Engineer: The surface our nanobody covers on the plasmid stabilization protein ParE, from Epilithonimonas, is a helical face and the strand beside it, mixing greasy and charged side chains.

The target sequence: MEIEIVWTDRAEKGLFKTIEYLKSNWTKKEILRLEDNIHKFIERIKLQPSLYPKTIRFKHLHKGMVDENNYIVYKINPKKKQIVIINFRDGKQKSIY

The starting nanobody, numbered sequentially along its chain: DVQLQESGGGLVQAGGSLRLSCAASGSFSKALSSGWWRQAPGKEREFVARIMPAGVEDLADSVKGRFTISIDSAENTLALQMNRLKPEDTAVYYCFAYFGTEYWGQGTQVTVSS

Predicted complex (target, then binder):
Amino acid sequence: MEIEIVWTDRAEKGLFKTIEYLKSNWTKKEILRLEDNIHKFIERIKLQPSLYPKTIRFKHLHKGMVDENNYIVYKINPKKKQIVIINFRDGKQKSIY
Amino acid sequence: DVQLQESGGGLVQAGGSLRLSCAASGSFSKALSSGWWRQAPGKEREFVARIMPAGVEDLADSVKGRFTISIDSAENTLALQMNRLKPEDTAVYYCFAYFGTEYWGQGTQVTVSS
Repeated sequence: MEIEIVWTDRAEKGLFKTIEYLKSNWTKKEILRLEDNIHKFIERIKLQPSLYPKTIRFKHLHKGMVDENNYIVYKINPKKKQIVIINFRDGKQKSIY
Repeated sequence: DVQLQESGGGLVQAGGSLRLSCAASGSFSKALSSGWWRQAPGKEREFVARIMPAGVEDLADSVKGRFTISIDSAENTLALQMNRLKPEDTAVYYCFAYFGTEYWGQGTQVTVSS
């Protein structure tokens, strides 16, 4: 049985802003690479939900790097067989996790 | 749970055009990726085209300049406009959408005759 992935509005907005930045300042190649890395990240956590460490500030959240510059924060909802993508952020921003 | 349904396939002569449509129960504008794959008899399914957030498009080299992909947000449909069709484009065309889970349509047959 496959684990369901659910994106919060905050995570969707974070991803959208990153892609808009890449469209304005880089090439399509970087956007395609980002999408591929997100896909790989999601497939990894579906297979191993606890693969990435918990955040320092919020014990029920996990943080993993998608690439050198971006990370995903997510939580595991085992009873619903769900992983919730809480946020998508640039790693150079001040950490709040 | 997202359900996808293709339409617009058929028989067309080489050089002609077809427009495929895909209807979804979920919003295409919220998909991480959505698009089209195709499978010819005896071959593996191959990528055709996709749309990602902020309207970023990616097309296979074999269809660039001939095919166009778009989302109609008002109708919540994903379209593939196929121009200058070749016999090599003959395949079953599948709509897909990725929301962290892959969803696939049942496919629509496109046949391009010489």

Analyst: All structures and binding effects here are predictions from computer models, not measurements. Each design is compared with its parent, the best so far.

Engineer: What is the expected effect of phenylalanine 99 to tyrosine with threonine 101 to isoleucine? In CDR3, Phe99 grazes the target's Ile5 and Trp7, and Thr101 brushes its first strand and Lys46.

Analyst: Binding is expected to diminish. No reliable pose emerges, so contacts cannot tell us which swap is responsible.

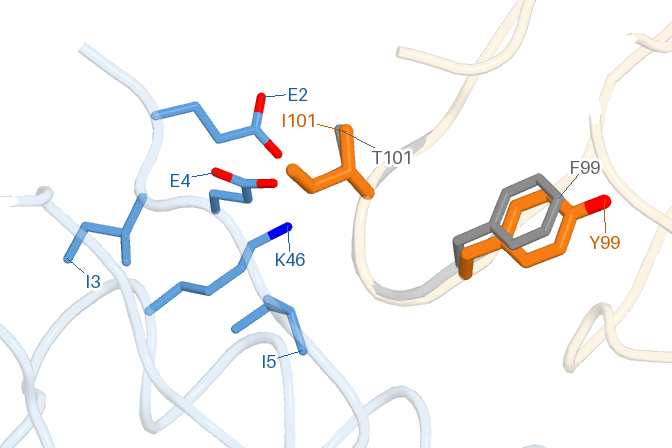
Threonine 101 to isoleucine and phenylalanine 99 to tyrosine near target Glu2 to Ile5 and Lys46, with old side chains gray, new ones orange and target residues blue. Dashes in these pictures mark polar contacts in a single prediction; the text follows the consensus of the predictions, so the two can differ.

Engineer: Does arginine 50 to phenylalanine with glycine 100 to leucine compromise binding? Arg50 in CDR2 skims target Leu32 and Glu35, while Gly100's backbone hydrogen-bonds to target Lys46.

Analyst: Yes, severely, the prediction says. The binder finds no convincing placement. Leucine may be too bulky for glycine's spot, though losing the arginine could also matter.

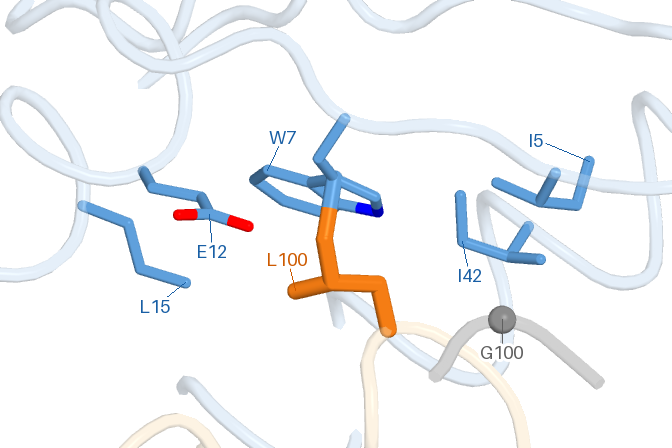
Glycine 100 to leucine, with target Ile5, Trp7, Glu12, Leu15 and Ile42.

Engineer: Were the binder to carry methionine 52 to serine, valine 56 to isoleucine and threonine 101 to asparagine, how would it fare? Met52 rests on target Leu32 and Glu35, Val56 on Lys23, Lys28 and Ile31, and Thr101 makes only glancing contact.

Analyst: Likely far better, and this becomes the parent. Ser52 hydrogen-bonds to target Glu35, Ile56 lies against Lys28, Ile31 and Leu32, and Asn101 bonds to the backbone of Ile3 and Ile5. The binder's Ala54 and Phe99 gain backbone bonds to Glu35 and Trp7 respectively, while a few CDR2 contacts go. Better pairing of polar groups plausibly helps, but no single swap can take the credit.

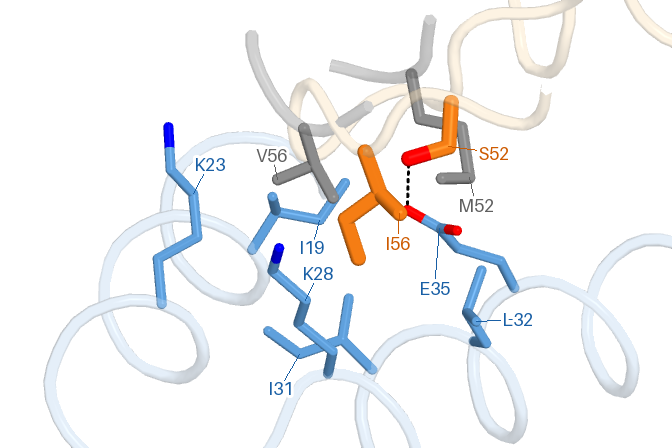
Valine 56 to isoleucine and methionine 52 to serine, with target Ile19, Lys23, Lys28, Ile31, Leu32 and Glu35.

Engineer: Would proline 53 to serine with glycine 100 to alanine keep, gain or lose binding? Pro53 sits against target Ile19 and Glu35, and Gly100 holds Lys46.

Analyst: It is likely to lose a great deal, and it has no dependable pose. Serine gives up proline's rigidity and nonpolar surface, and even a methyl might crowd position 100. Either could be the cause.

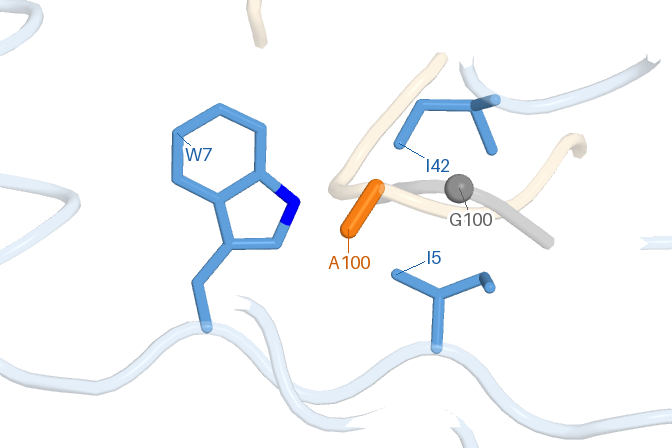
Glycine 100 to alanine, with target Ile5, Trp7 and Ile42.

Engineer: If we introduce isoleucine 56 to leucine and tyrosine 98 to leucine, should we expect improvement? Ile56 covers target Lys28, Ile31 and Leu32; Tyr98 leans on His39 and hydrogen-bonds to Glu43.

Analyst: No, expect a steep decline. The model cannot settle on a complex. Leucine cannot make tyrosine's side-chain hydrogen bond, and it branches differently from isoleucine, so both swaps are suspects.

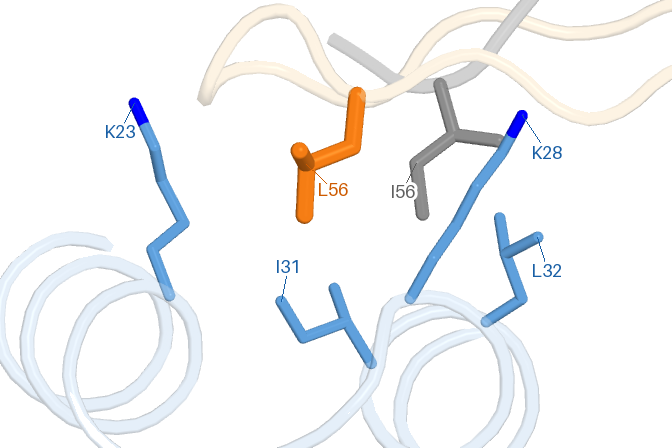
Isoleucine 56 to leucine, with target Lys23, Lys28, Ile31 and Leu32.

Engineer: How would you tag phenylalanine 99 to tyrosine alone: better, worse or tie? Phe99's backbone bonds to target Trp7.

Analyst: Better, by prediction, so we carry it forward. Tyr99 keeps the same bond, and the contacts don't explain the gain. The earlier decline with this swap may therefore reflect Ile101 or the different parent.

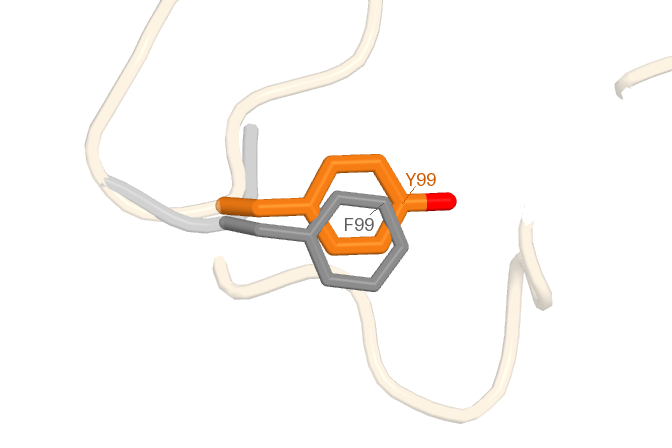
Phenylalanine 99 to tyrosine, with no target residue near enough to draw.

Engineer: What should lysine 30 to tyrosine with proline 53 to tyrosine do to binding? Lys30 in CDR1 forms a salt bridge with target Glu12, and Pro53 touches Phe16, Ile19 and Glu35.

Analyst: They are expected to enhance it, and both join the parent. Tyr30 still touches Glu12, without the salt bridge. Tyr53 spreads over target Leu15, Phe16 and Ile19, bonding to Phe16's backbone and, through its own backbone, to Glu35. The binder's Ala54 gains a bond to Lys23, and Tyr98 one to His39. A large ring on that greasy patch may outweigh the lost charge pair.

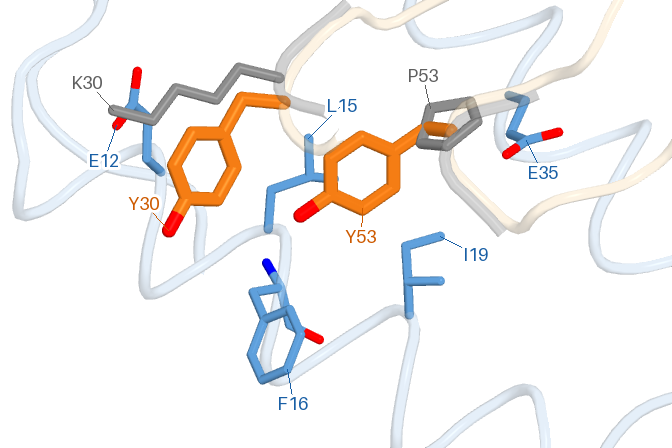
Proline 53 to tyrosine and lysine 30 to tyrosine, with target Glu12, Leu15, Phe16, Ile19 and Glu35.

Engineer: Is binding compromised by serine 52 to aspartate with tyrosine 99 to phenylalanine? Ser52 bonds to target Glu35, and Tyr99's backbone to Trp7.

Analyst: Yes, heavily, in the model. The binder adopts a different pose, with Asp52 close to target Glu35 and Phe99 just grazing Glu12 and Leu15. Repulsion between the two acids is a likely factor, but the design also undoes a favorable swap.

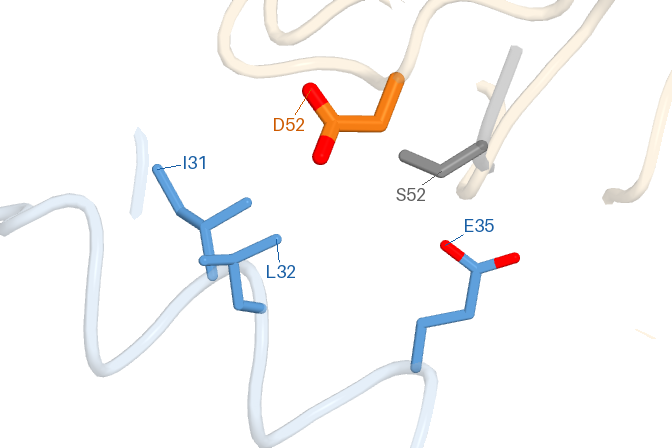
Serine 52 to aspartate, with target Ile31, Leu32 and Glu35.

Engineer: How would the binder fare with tyrosine 30 to tryptophan and alanine 54 to arginine? Tyr30 lies on target Glu12, and Ala54's backbone bonds to Lys23 and Glu35.

Analyst: Likely far worse, with no trustworthy pose. Arginine may bring too much bulk and positive charge beside target Lys23, though the larger ring at 30 cannot be cleared.

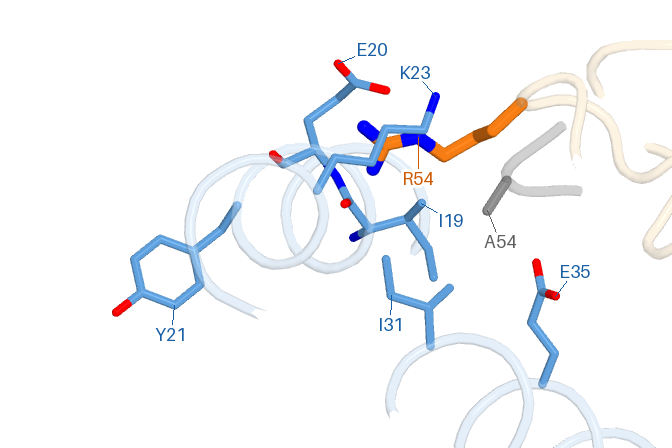
Alanine 54 to arginine, laid onto the parent's pose, with target Ile19, Glu20, Tyr21, Lys23, Ile31 and Glu35.

Engineer: Is binding kept, gained or lost with leucine 32 to histidine and tyrosine 53 to phenylalanine? The binder's Leu32 presses on target Trp7, while Tyr53 covers Leu15, Phe16 and Ile19 and bonds to Phe16 and Glu35.

Analyst: Much of it is likely lost, and the placement becomes uncertain. Histidine makes a greasy contact more polar, and phenylalanine lacks tyrosine's hydroxyl. Their shares cannot be separated.

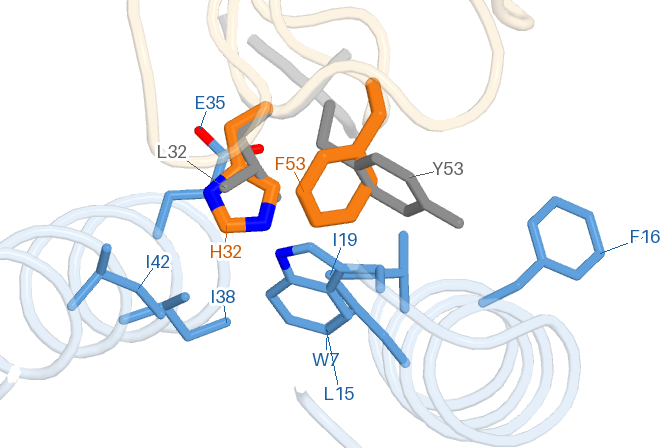
Tyrosine 53 to phenylalanine and leucine 32 to histidine, with target Trp7, Leu15, Phe16, Ile19, Glu35, Ile38 and Ile42.

Engineer: Should we expect improvement from tyrosine 53 to phenylalanine, isoleucine 56 to leucine and glycine 100 to isoleucine? Tyr53 covers the target's Leu15 patch, Ile56 its Ile31 patch, and Gly100 bonds to Lys46.

Analyst: No, expect a sharp drop, without a credible pose. Every design replacing Gly100 so far fares badly, suggesting tight space or a backbone shape that needs glycine, but each carries other swaps too.

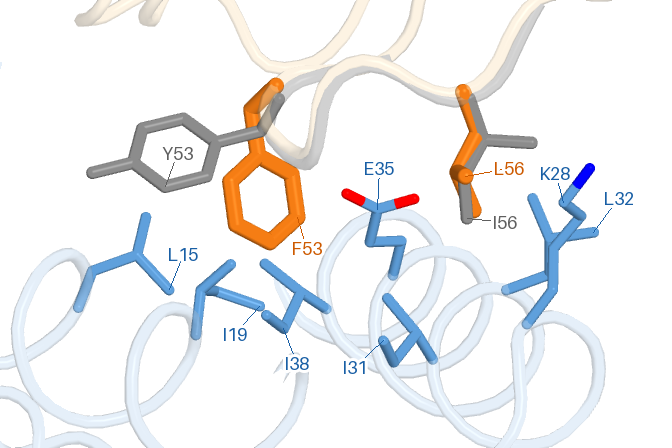
Tyrosine 53 to phenylalanine and isoleucine 56 to leucine, laid onto the parent's pose, with target Leu15, Ile19, Lys28, Ile31, Leu32, Glu35 and Ile38.

Engineer: Better, worse or tie for asparagine 101 to glutamine? Asn101 bonds to the backbone of target Ile3 and Ile5 and touches Glu4.

Analyst: Predicted far worse. Gln101 keeps Glu4 and Ile5 but misses Ile3, and the backbone bonds from Tyr53 to target Glu35 and from Tyr99 to Trp7 disappear. One extra methylene seems to put the amide out of register with the strand.

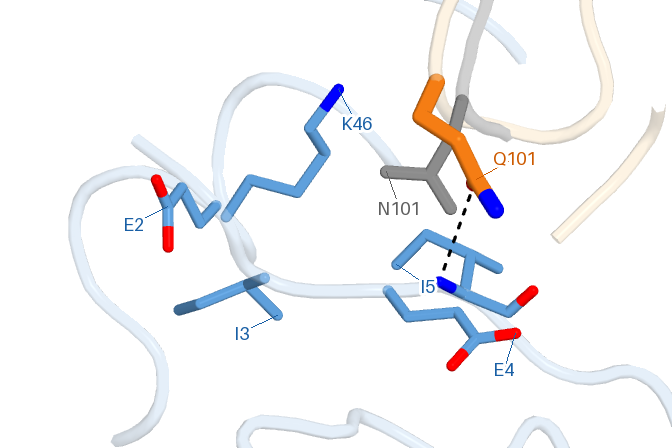
Asparagine 101 to glutamine, with target Glu2 to Ile5 and Lys46.

Engineer: What effect is expected from asparagine 101 to arginine, at that same contact with target Ile3, Glu4 and Ile5?

Analyst: Binding is expected to diminish greatly, and no clear pose forms. Despite the nearby target glutamates, a long cation apparently cannot stand in for a short amide.

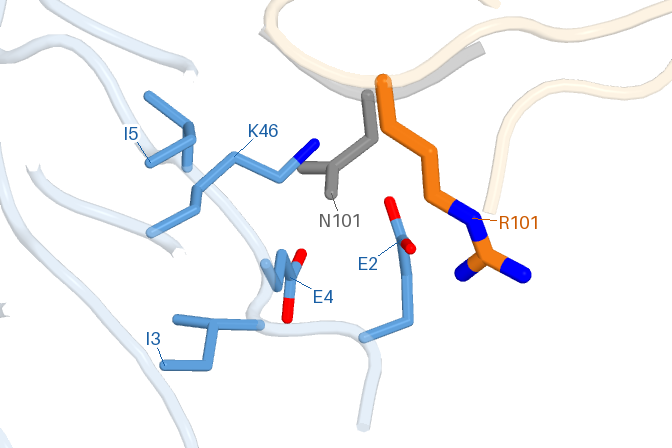
Asparagine 101 to arginine, with target Glu2 to Ile5 and Lys46.

Engineer: Does tyrosine 30 to lysine with glutamate 102 to serine compromise binding? Tyr30 touches target Glu12; Glu102 in CDR3 has no lasting target contact.

Analyst: No, it is a predicted improvement and becomes the parent. Lys30 restores the salt bridge to Glu12, while Ser102 also lacks a steady partner. The bridge is the visible explanation, hinting that the earlier paired gain comes from Tyr53, but removing Glu102's charge may contribute.

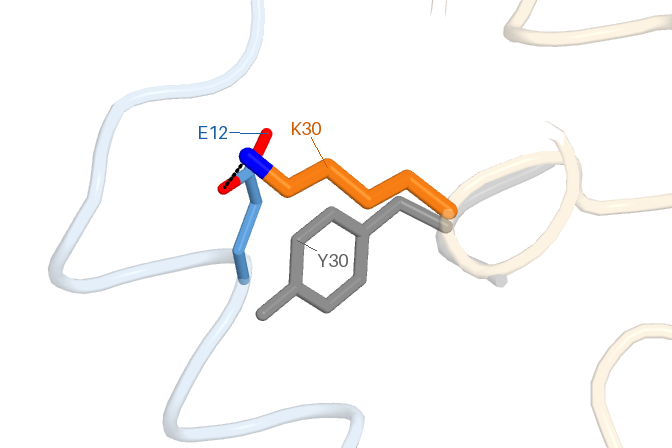
Tyrosine 30 to lysine, with target Glu12.

Engineer: Were the binder to carry asparagine 101 to lysine, how would it compare? Asn101 now bonds to target Glu2 as well as the Ile3 and Ile5 backbone, and touches Glu4.

Analyst: Likely far worse. Lys101 merely rests on Glu2, and Tyr99 loses its bond to target Trp7. An amide both donates and accepts hydrogen bonds, whereas lysine only donates and is probably too long as well.

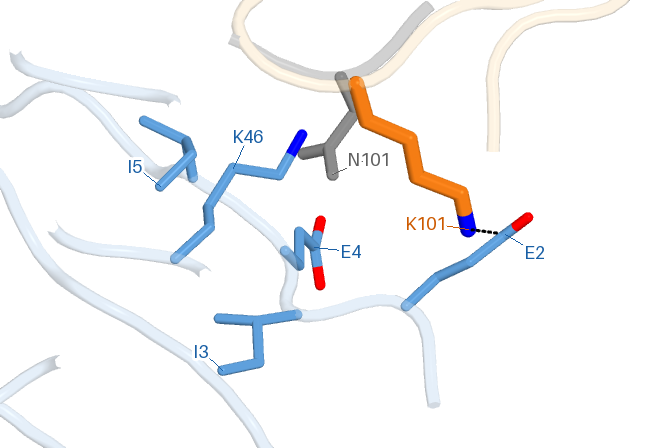
Asparagine 101 to lysine, with target Glu2 to Ile5 and Lys46.

Engineer: Would tyrosine 53 to methionine with tyrosine 98 to glutamine keep, gain or lose binding? Tyr53 covers target Leu15, Phe16 and Ile19 and bonds to Glu35; Tyr98 bonds to His39 and Glu43.

Analyst: It is likely to lose heavily. Met53 keeps the Glu35 bond but covers only Leu15, and Gln98 scarcely reaches His39. The binder's Lys30, Leu32 and Gly100 also lose contacts. Flexible chains seem poor substitutes for these rings, though neither swap is isolated.

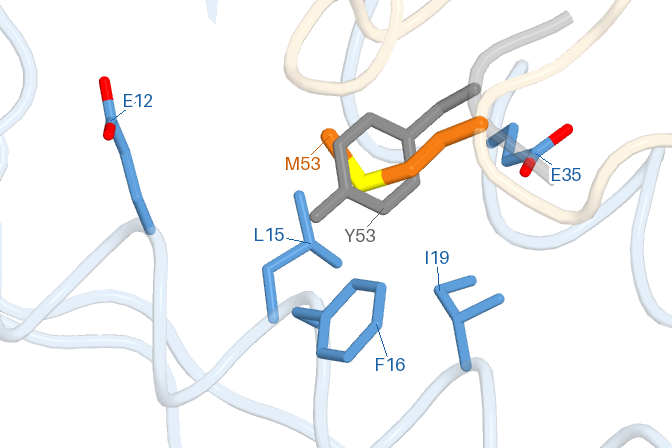
Tyrosine 53 to methionine, with target Glu12, Leu15, Phe16, Ile19 and Glu35.

Engineer: Which design comes out best overall?

Analyst: The one carrying Ser52, Tyr53, Ile56, Tyr99, Asn101 and Ser102, with Lys30 restored. It is predicted to bind far better than the start, through a confidently modelled interface.

Its sequence: DVQLQESGGGLVQAGGSLRLSCAASGSFSKALSSGWWRQAPGKEREFVARISYAGIEDLADSVKGRFTISIDSAENTLALQMNRLKPEDTAVYYCFAYYGNSYWGQGTQVTVSS

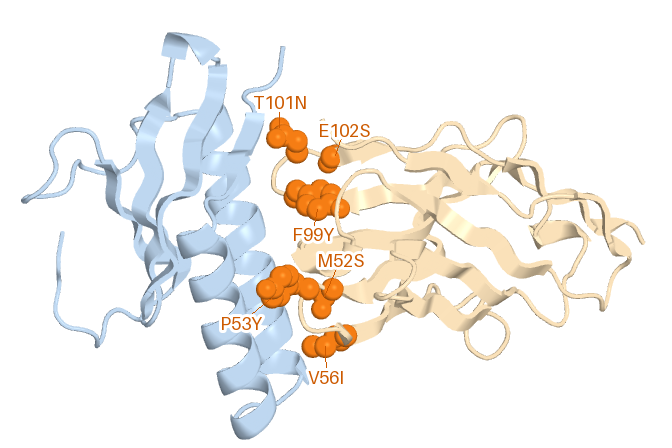
The whole final complex, with the target pale blue, the binder pale orange and side chains that differ from the start as orange spheres.

Engineer: What does this target want from a binder?

Analyst: On the helices, the predictions favor Tyr53 over target Leu15, Phe16 and Ile19, and Ile56 against Lys28, Ile31 and Leu32. They favor small, neutral Ser52 and Ala54 bonding to target Glu35, Tyr98 reaching His39 and Glu43, and positive Lys30 opposite Glu12.

Along the strand, they favor the binder's greasy Leu32 and the backbone of Tyr99 at target Trp7, Gly100 bonding to Lys46 nearby, and the short amide of Asn101 pairing with the Ile3 and Ile5 backbone.

The clearest thing to avoid is a longer side chain at binder position 101, where three separate single swaps are predicted to cost heavily. Evidence from combined swaps is less certain, but argues against an acid at 52, bulk at 54, any side chain at 100, and replacing Leu32, Tyr53, Ile56 or Tyr98.